# Side-chain swaps in an antibody against a Streptomyces LexA-domain protein

The starting design is an antibody Fv modelled against a LexA repressor DNA-binding domain-containing protein from Streptomyces. Nobody has measured binding here: every structure and outcome is computed.

Target: MGGRAVMLIPHRTPDVEETMLPPDYQRIVAAVRQAARPVMARQVGEMLGVDVSVRAKLEPLRGRLVNRGWLRKLPDGRFTTRL

Starting design: VH: EVQLVESGGGLVQPGGSLRLSCAASGYTFNKYAINWVRQAPGKGLEWVGMINPILNLRRYNQKFKDRFTISVDKSKNTLYLQMNSLRAEDTAVYYCARGKTIGSGLASGYWGQGTLVTVSS VL: DIQMTQSPSSLSASVGDRVTITCRASKTIDSYLAWYQQKPGKAPKLLIYSASSLQSGVPSRFSGSGSGTDFTLTISSLQPEDFATYYCQQSLNIPRTFGQGTKVEIK

Computed backbone of the complex, before any changes:
């Protein structure tokens, strides 16, 4: 149970493909990429179709994606895959 | 213009199966979620489920989880509702409806005309 | 499941009247609320999304208000073409759920 998600994602480099991410991380990245504009965390949850009770569980996954270069968090709190 | 066209409805006996189709056109198919919604004759609306094609993500009303399956053929811009073990209470007009905003199916901005499924002995 | 209760179930009103329909959620749904109009034999049509946002192409006599559990659809001056059944729908949680509908009849 513990540690499973945080131990599974590589830093983004030219040699690492998105398909190497675990499925939950892949879906978050895909949702952010498919949005026409940078999106708030709430919008990611809406696109993934998760209940409000699950949204808090997505926060550490988004944080790791940002920290490892898969997402960028803008000053206003929105997320994008584009630079 | 955005168009959604349901087909595949008809008369089926209890315990039977049907596959409904929803052909979509006039927009970028992969960018929008699509809901299935049904309406029994003279009754209100009931949400069946949804699919987000680009995420390959399906969500169902648990009431139907074991009997109904949503799938997609991206090459034909068509999604399907496979209905198994049909019961009389499944008699309804079935609509597909595209979400208003990219990626989400929260509010359905575009609807097909519906297709009637009748489950009767 | 989040239950959506509409009031009234039906009403009759004259052209030009102000009509108010209410929708109550069994749990808070913030502003995850849409309103639909459905005429006999036709598919539903989106009027209002996010509780108060008017869908493109919908006349400005329609407005939505509320948040949390209590929501209102208002038609400021009823027109003959507004004869229909109106449904609210919550979209905070799965399954999405609709109110039972409010039938509006023109006197």
């Amino acid at each position: 149970m513990g540690g499973r998600a945080v131990m599974l994602i590589p830093h983004r480099t030219p040699d690492v493909e998105e398909t190497m991410l675990p499925p939950d991380y892949q879906r978050i990245v895909a949702a952010v990429r498919q949005a026409a504009r940078p999106v708030m965390a709430r919008q990611v949850g809406e696109m993934l179709g998760v209940d409000v009770s699950v949204r808090a569980k997505l926060e550490p996954l988004r944080g790791r994606l940002v920290n490892r270069g898969w997402l960028r968090k803008l000053p206003d709190g929105r997320f994008t895959t584009r630079l | 213009e955005v168009q959604l066209v349901e087909s595949g409805g008809g008369l089926v006996q209890p315990g039977g199966s049907l596959r409904l189709s929803c052909a979509a056109s006039g927009y970028t198919f992969n960018k929008y979620a699509i809901n299935w919604v049904r309406q029994a004759p003279g009754k209100g609306l009931e949400w069946v489920g949804m699919i987000n094609p680009i995420l390959n993500l399906r969500r169902y009303n648990q009431k139907f989880k074991d009997r109904f399956t949503i799938s997609v053929d991206k090459s034909k811009n068509t999604l399907y509702l496979q209905m198994n073990s049909l019961r009389a209470e499944d008699t309804a007009v079935y609509y597909c409806a595209r979400g208003k905003t990219i990626g989400s199916g929260l509010a359905s901005g575009y609807w097909g005309q519906g297709t009637l499924v009748t489950v009767s002995s | 499941d989040i239950q959506m209760t509409q009031s009234p179930s039906s009403l009759s009103a004259s052209v030009g009247d102000r009509v108010t329909i209410t929708c109550r959620a069994s749990k808070t749904i913030d502003s995850y609320l849409a309103w639909y109009q459905q005429k006999p034999g036709k598919a539903p049509k989106l009027l209002i999304y996010s509780a108060s946002s008017l869908q493109s192409g919908v006349p400005s006599r329609f407005s939505g208000s509320g948040s949390g559990t209590d929501f209102t659809l208002t038609i400021s001056s009823l027109q003959p073409e507004d004869f229909a059944t109106y449904y609210c729908q919550q979209s905070l949680n799965i399954p999405r759920t609709f109110g039972q509908g409010t039938k509006v009849e023109i006197k």

HC and LC mark the binder's heavy and light chains, each numbered sequentially; residues without a prefix are the target's.

In CDR-H2, HC I54, HC L55 and HC L57 rest on target helices at Q34, at A30 and A31, and at L48, respectively. HC R59 hydrogen-bonds to the backbone of L48 and G49. HC L106 meets E46, while LC Y32 lies against R42 and hydrogen-bonds to E46 and R55. CDR-L3 follows the loop carrying D51 and V52. Each mutant is built from and compared with the baseline, the best design so far.

## HC K31D

Is HC K31D better, worse or the same as the baseline for binding?

Prediction: Worse. The CDR-H1 lysine only grazes Q34, yet with aspartate the binder cannot be placed reliably. So light a contact explains little, though the charge reversal may matter.

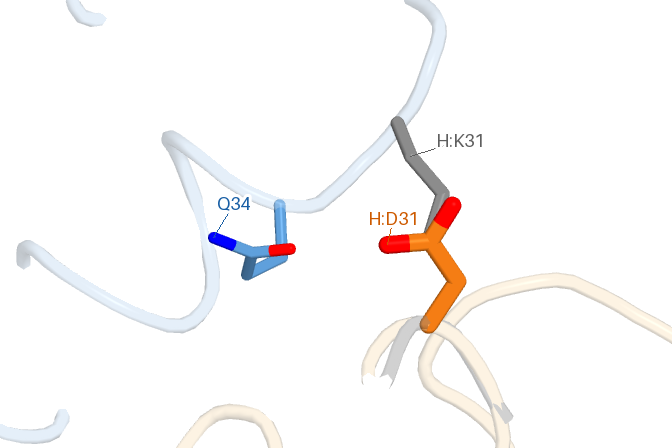
HC K31D near Q34, with the old side chain gray, the new one orange and target residues blue. Only one of the repeated predictions is pictured each time, with dashes for its possible hydrogen bonds; the text follows the consensus of the predictions, so the two can differ.

## HC G103L/S104G and LC I94D

Is HC G103L/S104G with LC I94D expected to increase affinity?

Prediction: No, a decrease is expected. In the baseline, HC G103 brushes M47, HC S104 has no steady partner, and the LC I94 backbone hydrogen-bonds to D51. The mutant's placement is uncertain. An aspartate near D51 could be repelled, but no single swap can be blamed.

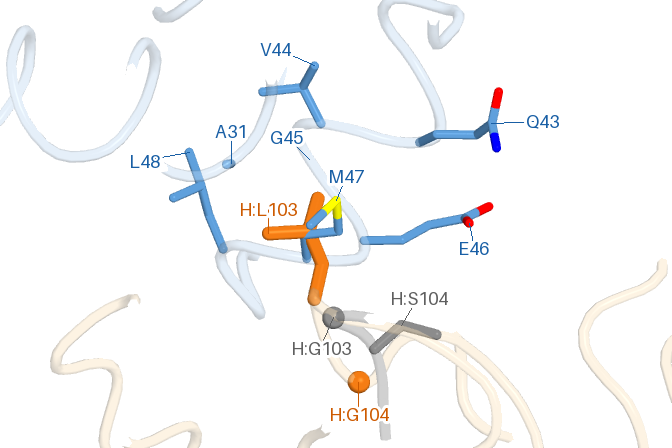
HC G103L/S104G beside A31, Q43, E46 and M47.

## HC L55F

Is HC L55F worth synthesizing for tighter binding?

Prediction: No, it probably binds worse. Leucine fits against A30 and A31, whereas phenylalanine yields no dependable pose. A rigid ring may be too bulky this close to the helix.

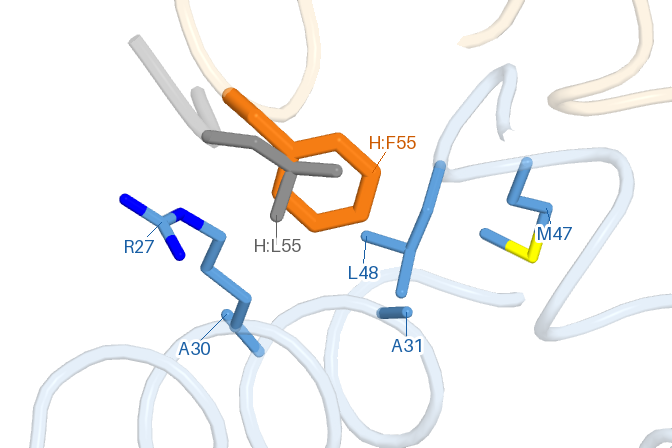
HC L55F among R27, A30, A31, M47 and L48.

## HC K31N/N52F/I54Q

Does HC K31N/N52F/I54Q make this a weaker binder?

Prediction: Yes, a weaker binder. Beforehand, HC I54 leans on Q34, while HC K31 and HC N52 skim Q34 and M47, respectively. Afterwards the complex is too uncertain to show which swap does the harm.

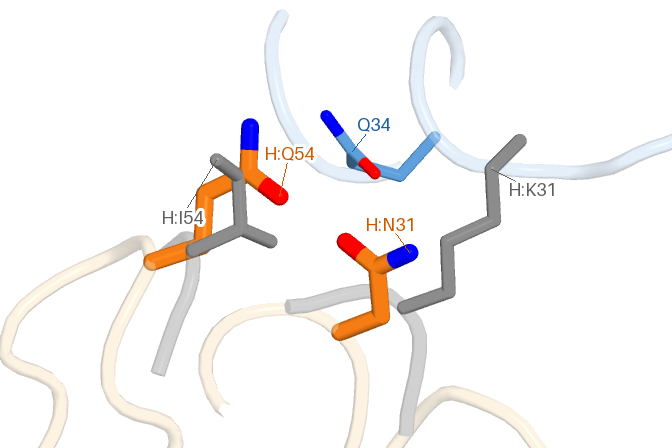
HC K31N/I54Q around Q34.

## LC L92Y

Is LC L92Y a gain, a loss or neutral for binding?

Prediction: Neutral. Like leucine, tyrosine lies against V52. It adds a backbone-to-backbone hydrogen bond there, and LC Y32 also reaches V52, but LC N93 loses its bond to that residue's backbone. These changes may cancel, and leucine stays.

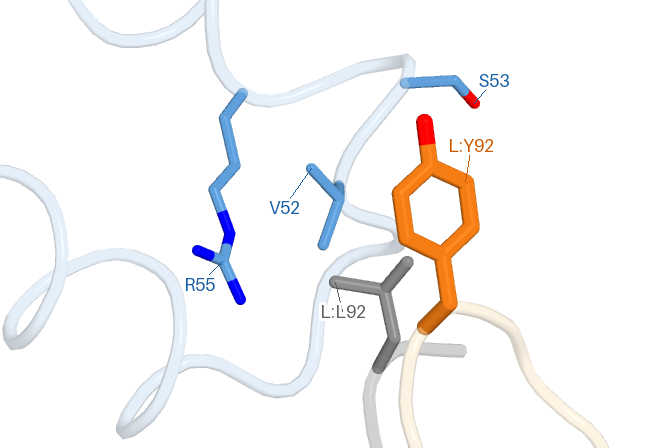
LC L92Y beside V52, S53 and R55.

## HC K31L

Does HC K31L bind better than, worse than or the same as the baseline?

Prediction: Worse. Replacing the lysine that skims Q34 again leaves no trustworthy pose. Since acidic and hydrophobic replacements both fare poorly, this position may prefer a long, positively charged side chain.

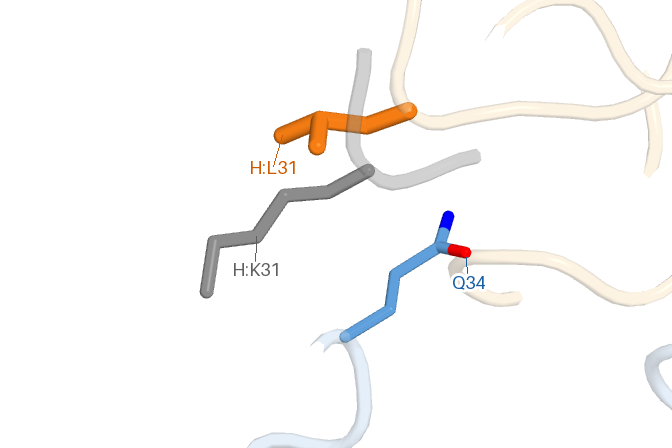
HC K31L near Q34.

## HC G103L and LC Y32R/N93R

Should HC G103L with LC Y32R/N93R raise affinity?

Prediction: No, a decrease is expected. The swaps remove the tyrosine bonded to E46 and R55 and the asparagine bonded to the V52 backbone, while adding bulk near M47. No convincing pose emerges. Losing those polar partners is a plausible cause, though not an isolated one.

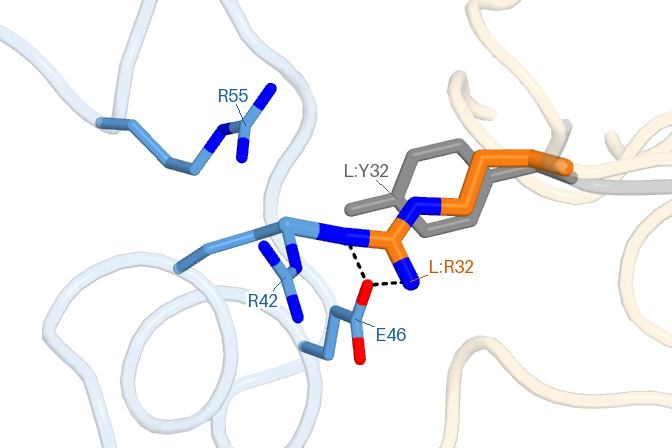
LC Y32R with R42, E46 and R55.

## HC I54Y

Is HC I54Y worth making if the goal is tighter binding?

Prediction: Yes, likely worth it, by a large margin. Isoleucine contacts only Q34, while tyrosine spreads across A30, R33 and Q34. Its broad ring probably covers this turn of helix more fully. HC N52 also gains a hydrogen bond to Q34, and HC S104 settles against E46. This mutant becomes the baseline.

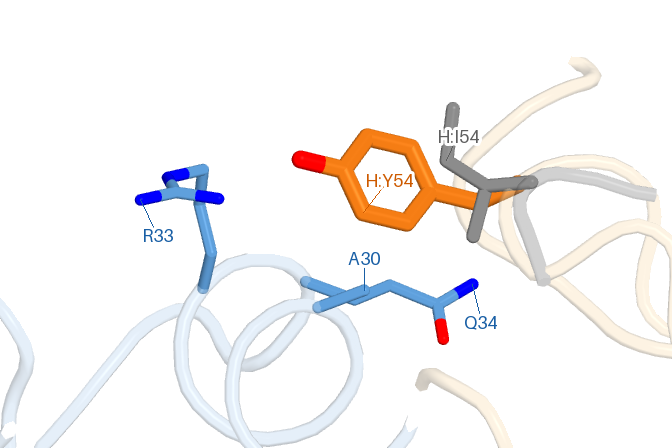
HC I54Y beside A30, R33 and Q34.

## HC Y54L/G103L and LC L92A

Does HC Y54L/G103L with LC L92A weaken binding?

Prediction: Not weaker, just equivalent. HC L54 retains only Q34, which loses its hydrogen bonds to HC N30, HC K31 and HC N52. In exchange, HC L103 meets A31 and M47, CDR-H2 engages R27, and LC A92 bonds backbone to backbone with V52. Gains seem to offset losses, and the baseline stands.

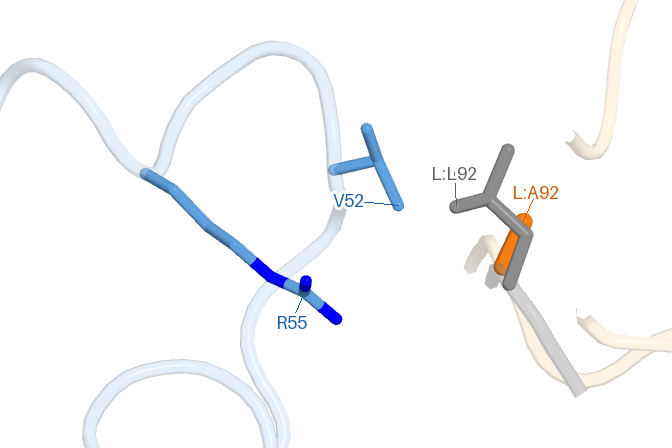
LC L92A near V52 and R55.

## LC N93S

Does LC N93S count as a gain, a loss or neutral for binding?

Prediction: Loss. Asparagine rests against D51 and hydrogen-bonds to the V52 backbone. Serine merely brushes D51, probably being too short to bridge the same gap.

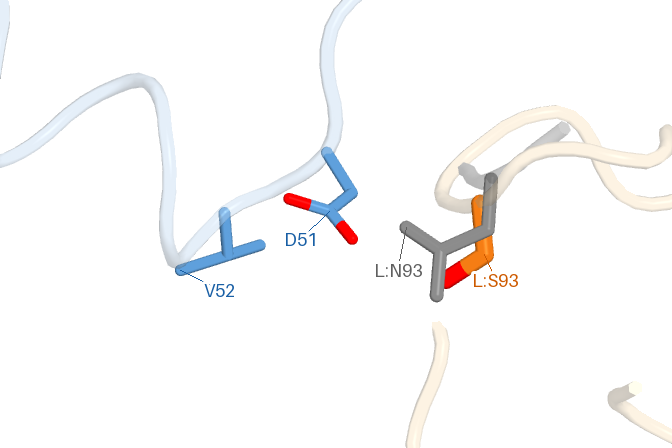
LC N93S beside D51 and V52.

## HC K31R/Y54L/G103F

Is HC K31R/Y54L/G103F better, worse or the same for binding?

Prediction: Far worse. The mutant gives up the tyrosine covering A30, R33 and Q34, alters two other residues near Q34, and cannot be positioned with confidence. Losing that ring may contribute, but the effects cannot be separated.

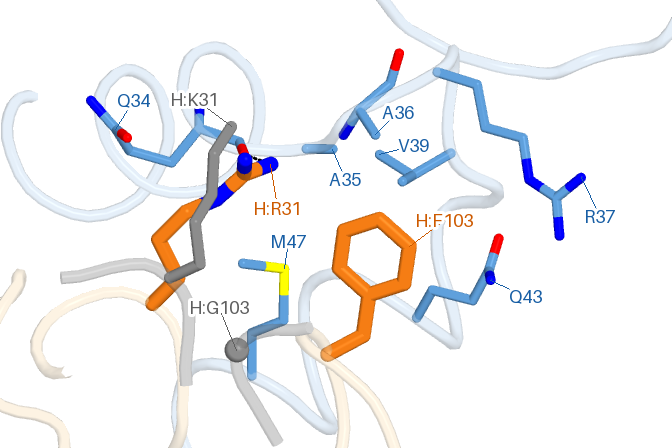
HC K31R/G103F near Q34, A35, V39, Q43 and M47.

## HC L55Y

Is HC L55Y expected to increase affinity?

Prediction: No, a large decrease is expected. Leucine's fit against A30 and A31 gives way to an unresolved pose. As with phenylalanine, the likely reason is too little room for a ring.

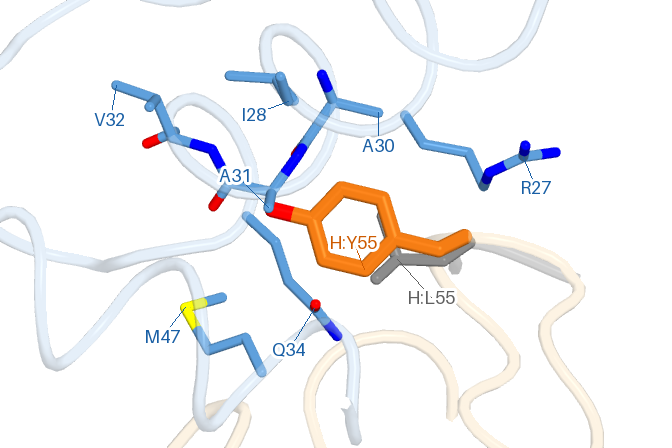
HC L55Y among R27, A30, A31, Q34 and M47.

## LC L92A

Is LC L92A alone worth synthesizing for tighter binding?

Prediction: Yes, likely worth it. Leucine's packing against V52 is replaced by a hydrogen bond between the backbones. LC Y32 gains contact with V52, while LC N93 loses its bond there. LC L92Y makes similar changes without benefit, so contacts alone do not explain the gain; perhaps a small side chain lets the loops meet with less strain. The swap joins HC I54Y in the baseline.

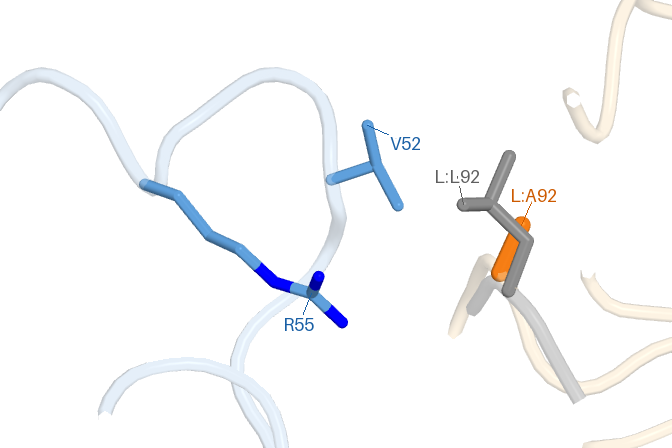
LC L92A with V52 and R55.

## HC K31R

Does HC K31R make the binder weaker?

Prediction: Not weaker, just equivalent. Arginine keeps the hydrogen bond that the lysine's backbone now makes to Q34, and adds one from its side chain to the Q34 backbone. This tolerance fits a preference for positive charge. Lysine stays.

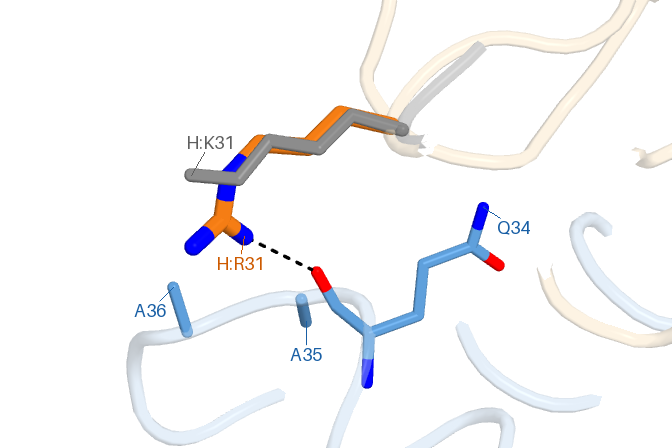
HC K31R beside Q34, A35 and A36.

## HC A33W

For binding, is HC A33W a gain, a loss or neutral?

Prediction: Neutral. Alanine has no lasting contact, whereas tryptophan lies against M47 and L48 and hydrogen-bonds to the M47 backbone. However, HC N30 and HC N52 lose their bonds to Q34, and HC S104 loses its packing against E46. The trade appears even, and the baseline is unchanged.

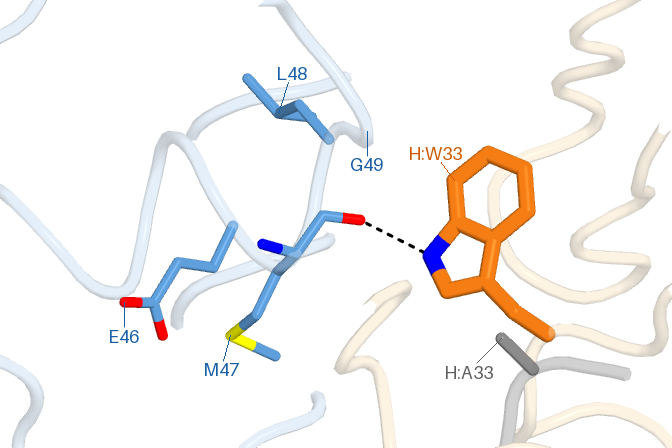
HC A33W near E46, M47, L48 and G49.

## HC Y32V

Does HC Y32V leave binding better, worse or the same?

Prediction: Far worse. Tyrosine only grazes Q34, and valine makes no steady contact, so direct contacts hardly explain the drop. The ring may brace neighbouring loops: without it, HC I102 shifts from Q34 to A35 and M47, HC N52 loses its bond to Q34, and HC S104 no longer rests on E46.

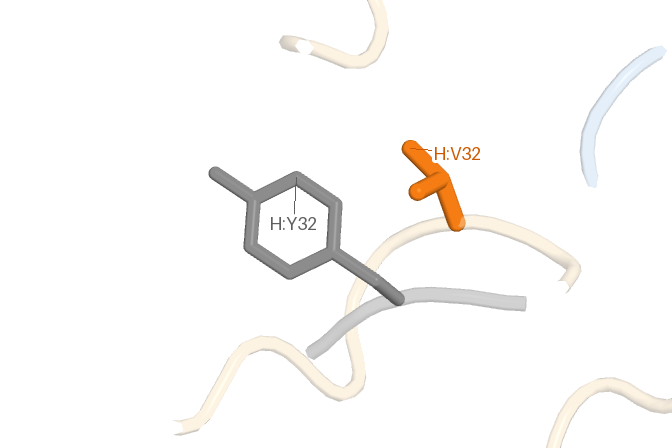
HC Y32V, with no target residue close enough to draw.

## LC D30M

Should LC D30M increase affinity?

Prediction: No, no change is expected. Methionine settles against V52, which aspartate only skims, and LC Y32 adds packing against R55. This extra contact may be too peripheral to matter, and aspartate stays.

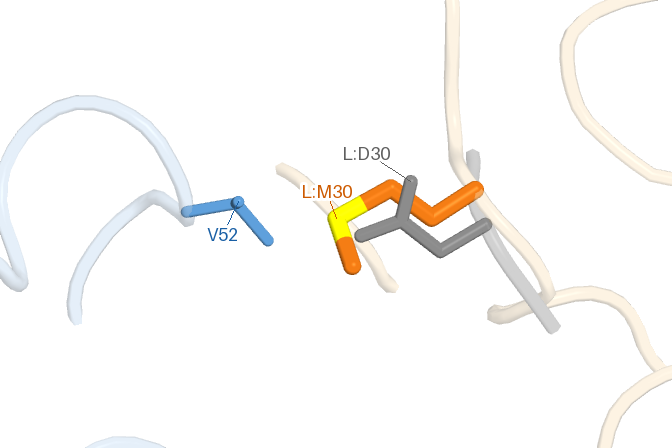
LC D30M beside V52.

## HC A33W/G103F and LC I94S

Is HC A33W/G103F with LC I94S worth making for tighter binding?

Prediction: Yes, likely worth it. Where glycine scarcely reaches Q34 and M47, HC F103 nestles among V39, Q43, E46 and M47. HC W33, unlike alanine, bonds to the M47 backbone and covers L48 and G49. LC S94 keeps the backbone bond to D51 and adds one through its hydroxyl, a natural partner for a carboxylate. LC N93 regains its bond to V52, although HC N30 and HC N52 lose theirs to Q34.

HC A33W alone is neutral, so the gain presumably needs at least one of the other swaps. All three are carried forward.

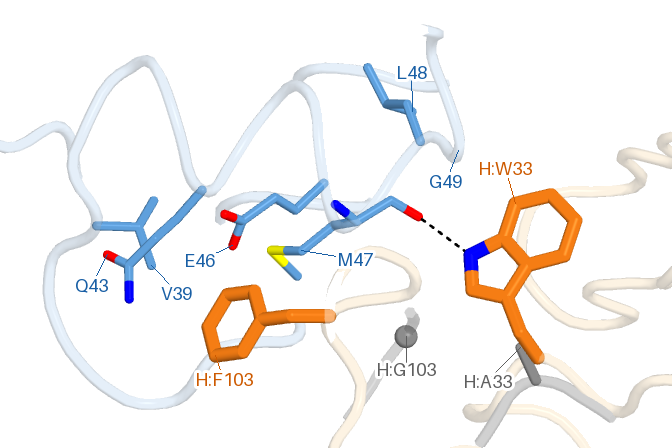
HC A33W/G103F with V39, Q43, E46, M47, L48 and G49.

## HC A33W/I54Y/G103F and LC L92A/I94S

The best design overall combines these swaps. Its interface is confidently modelled, and it is predicted to bind far better than the start.

Final design: VH: EVQLVESGGGLVQPGGSLRLSCAASGYTFNKYWINWVRQAPGKGLEWVGMINPYLNLRRYNQKFKDRFTISVDKSKNTLYLQMNSLRAEDTAVYYCARGKTIFSGLASGYWGQGTLVTVSS VL: DIQMTQSPSSLSASVGDRVTITCRASKTIDSYLAWYQQKPGKAPKLLIYSASSLQSGVPSRFSGSGSGTDFTLTISSLQPEDFATYYCQQSANSPRTFGQGTKVEIK

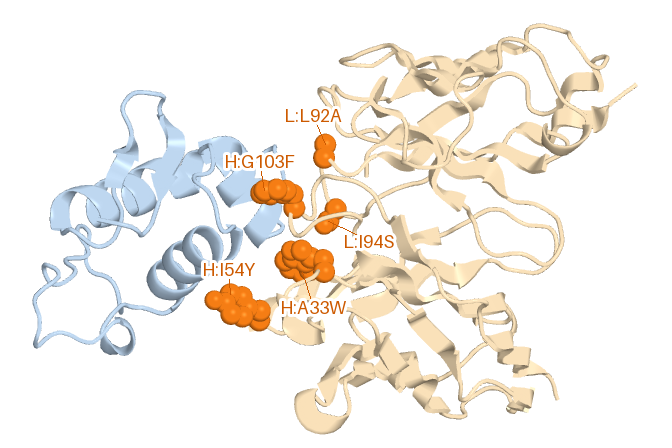
The final complex, with the target pale blue, the binder pale orange and side chains that differ from the start as orange spheres.

## What this target wants

Along the helix from A30 to Q34, the predictions favor tyrosine at HC 54 beside leucine at HC 55. Around M47, they favor aromatic side chains at HC 33 and HC 103, a benefit seen only together with LC I94S. At the D51 and V52 loop, they favor a small residue at LC 92 and hydrogen-bonding partners next to it: asparagine at LC 93 and, in that same combination, serine at LC 94. LC Y32 and HC R59 supply polar contacts in both the starting and final models.

The predictions argue against rings at HC 55, removing the positive charge at HC 31, shortening LC N93, and trading HC Y32 for valine, however slight its contact with the target looks.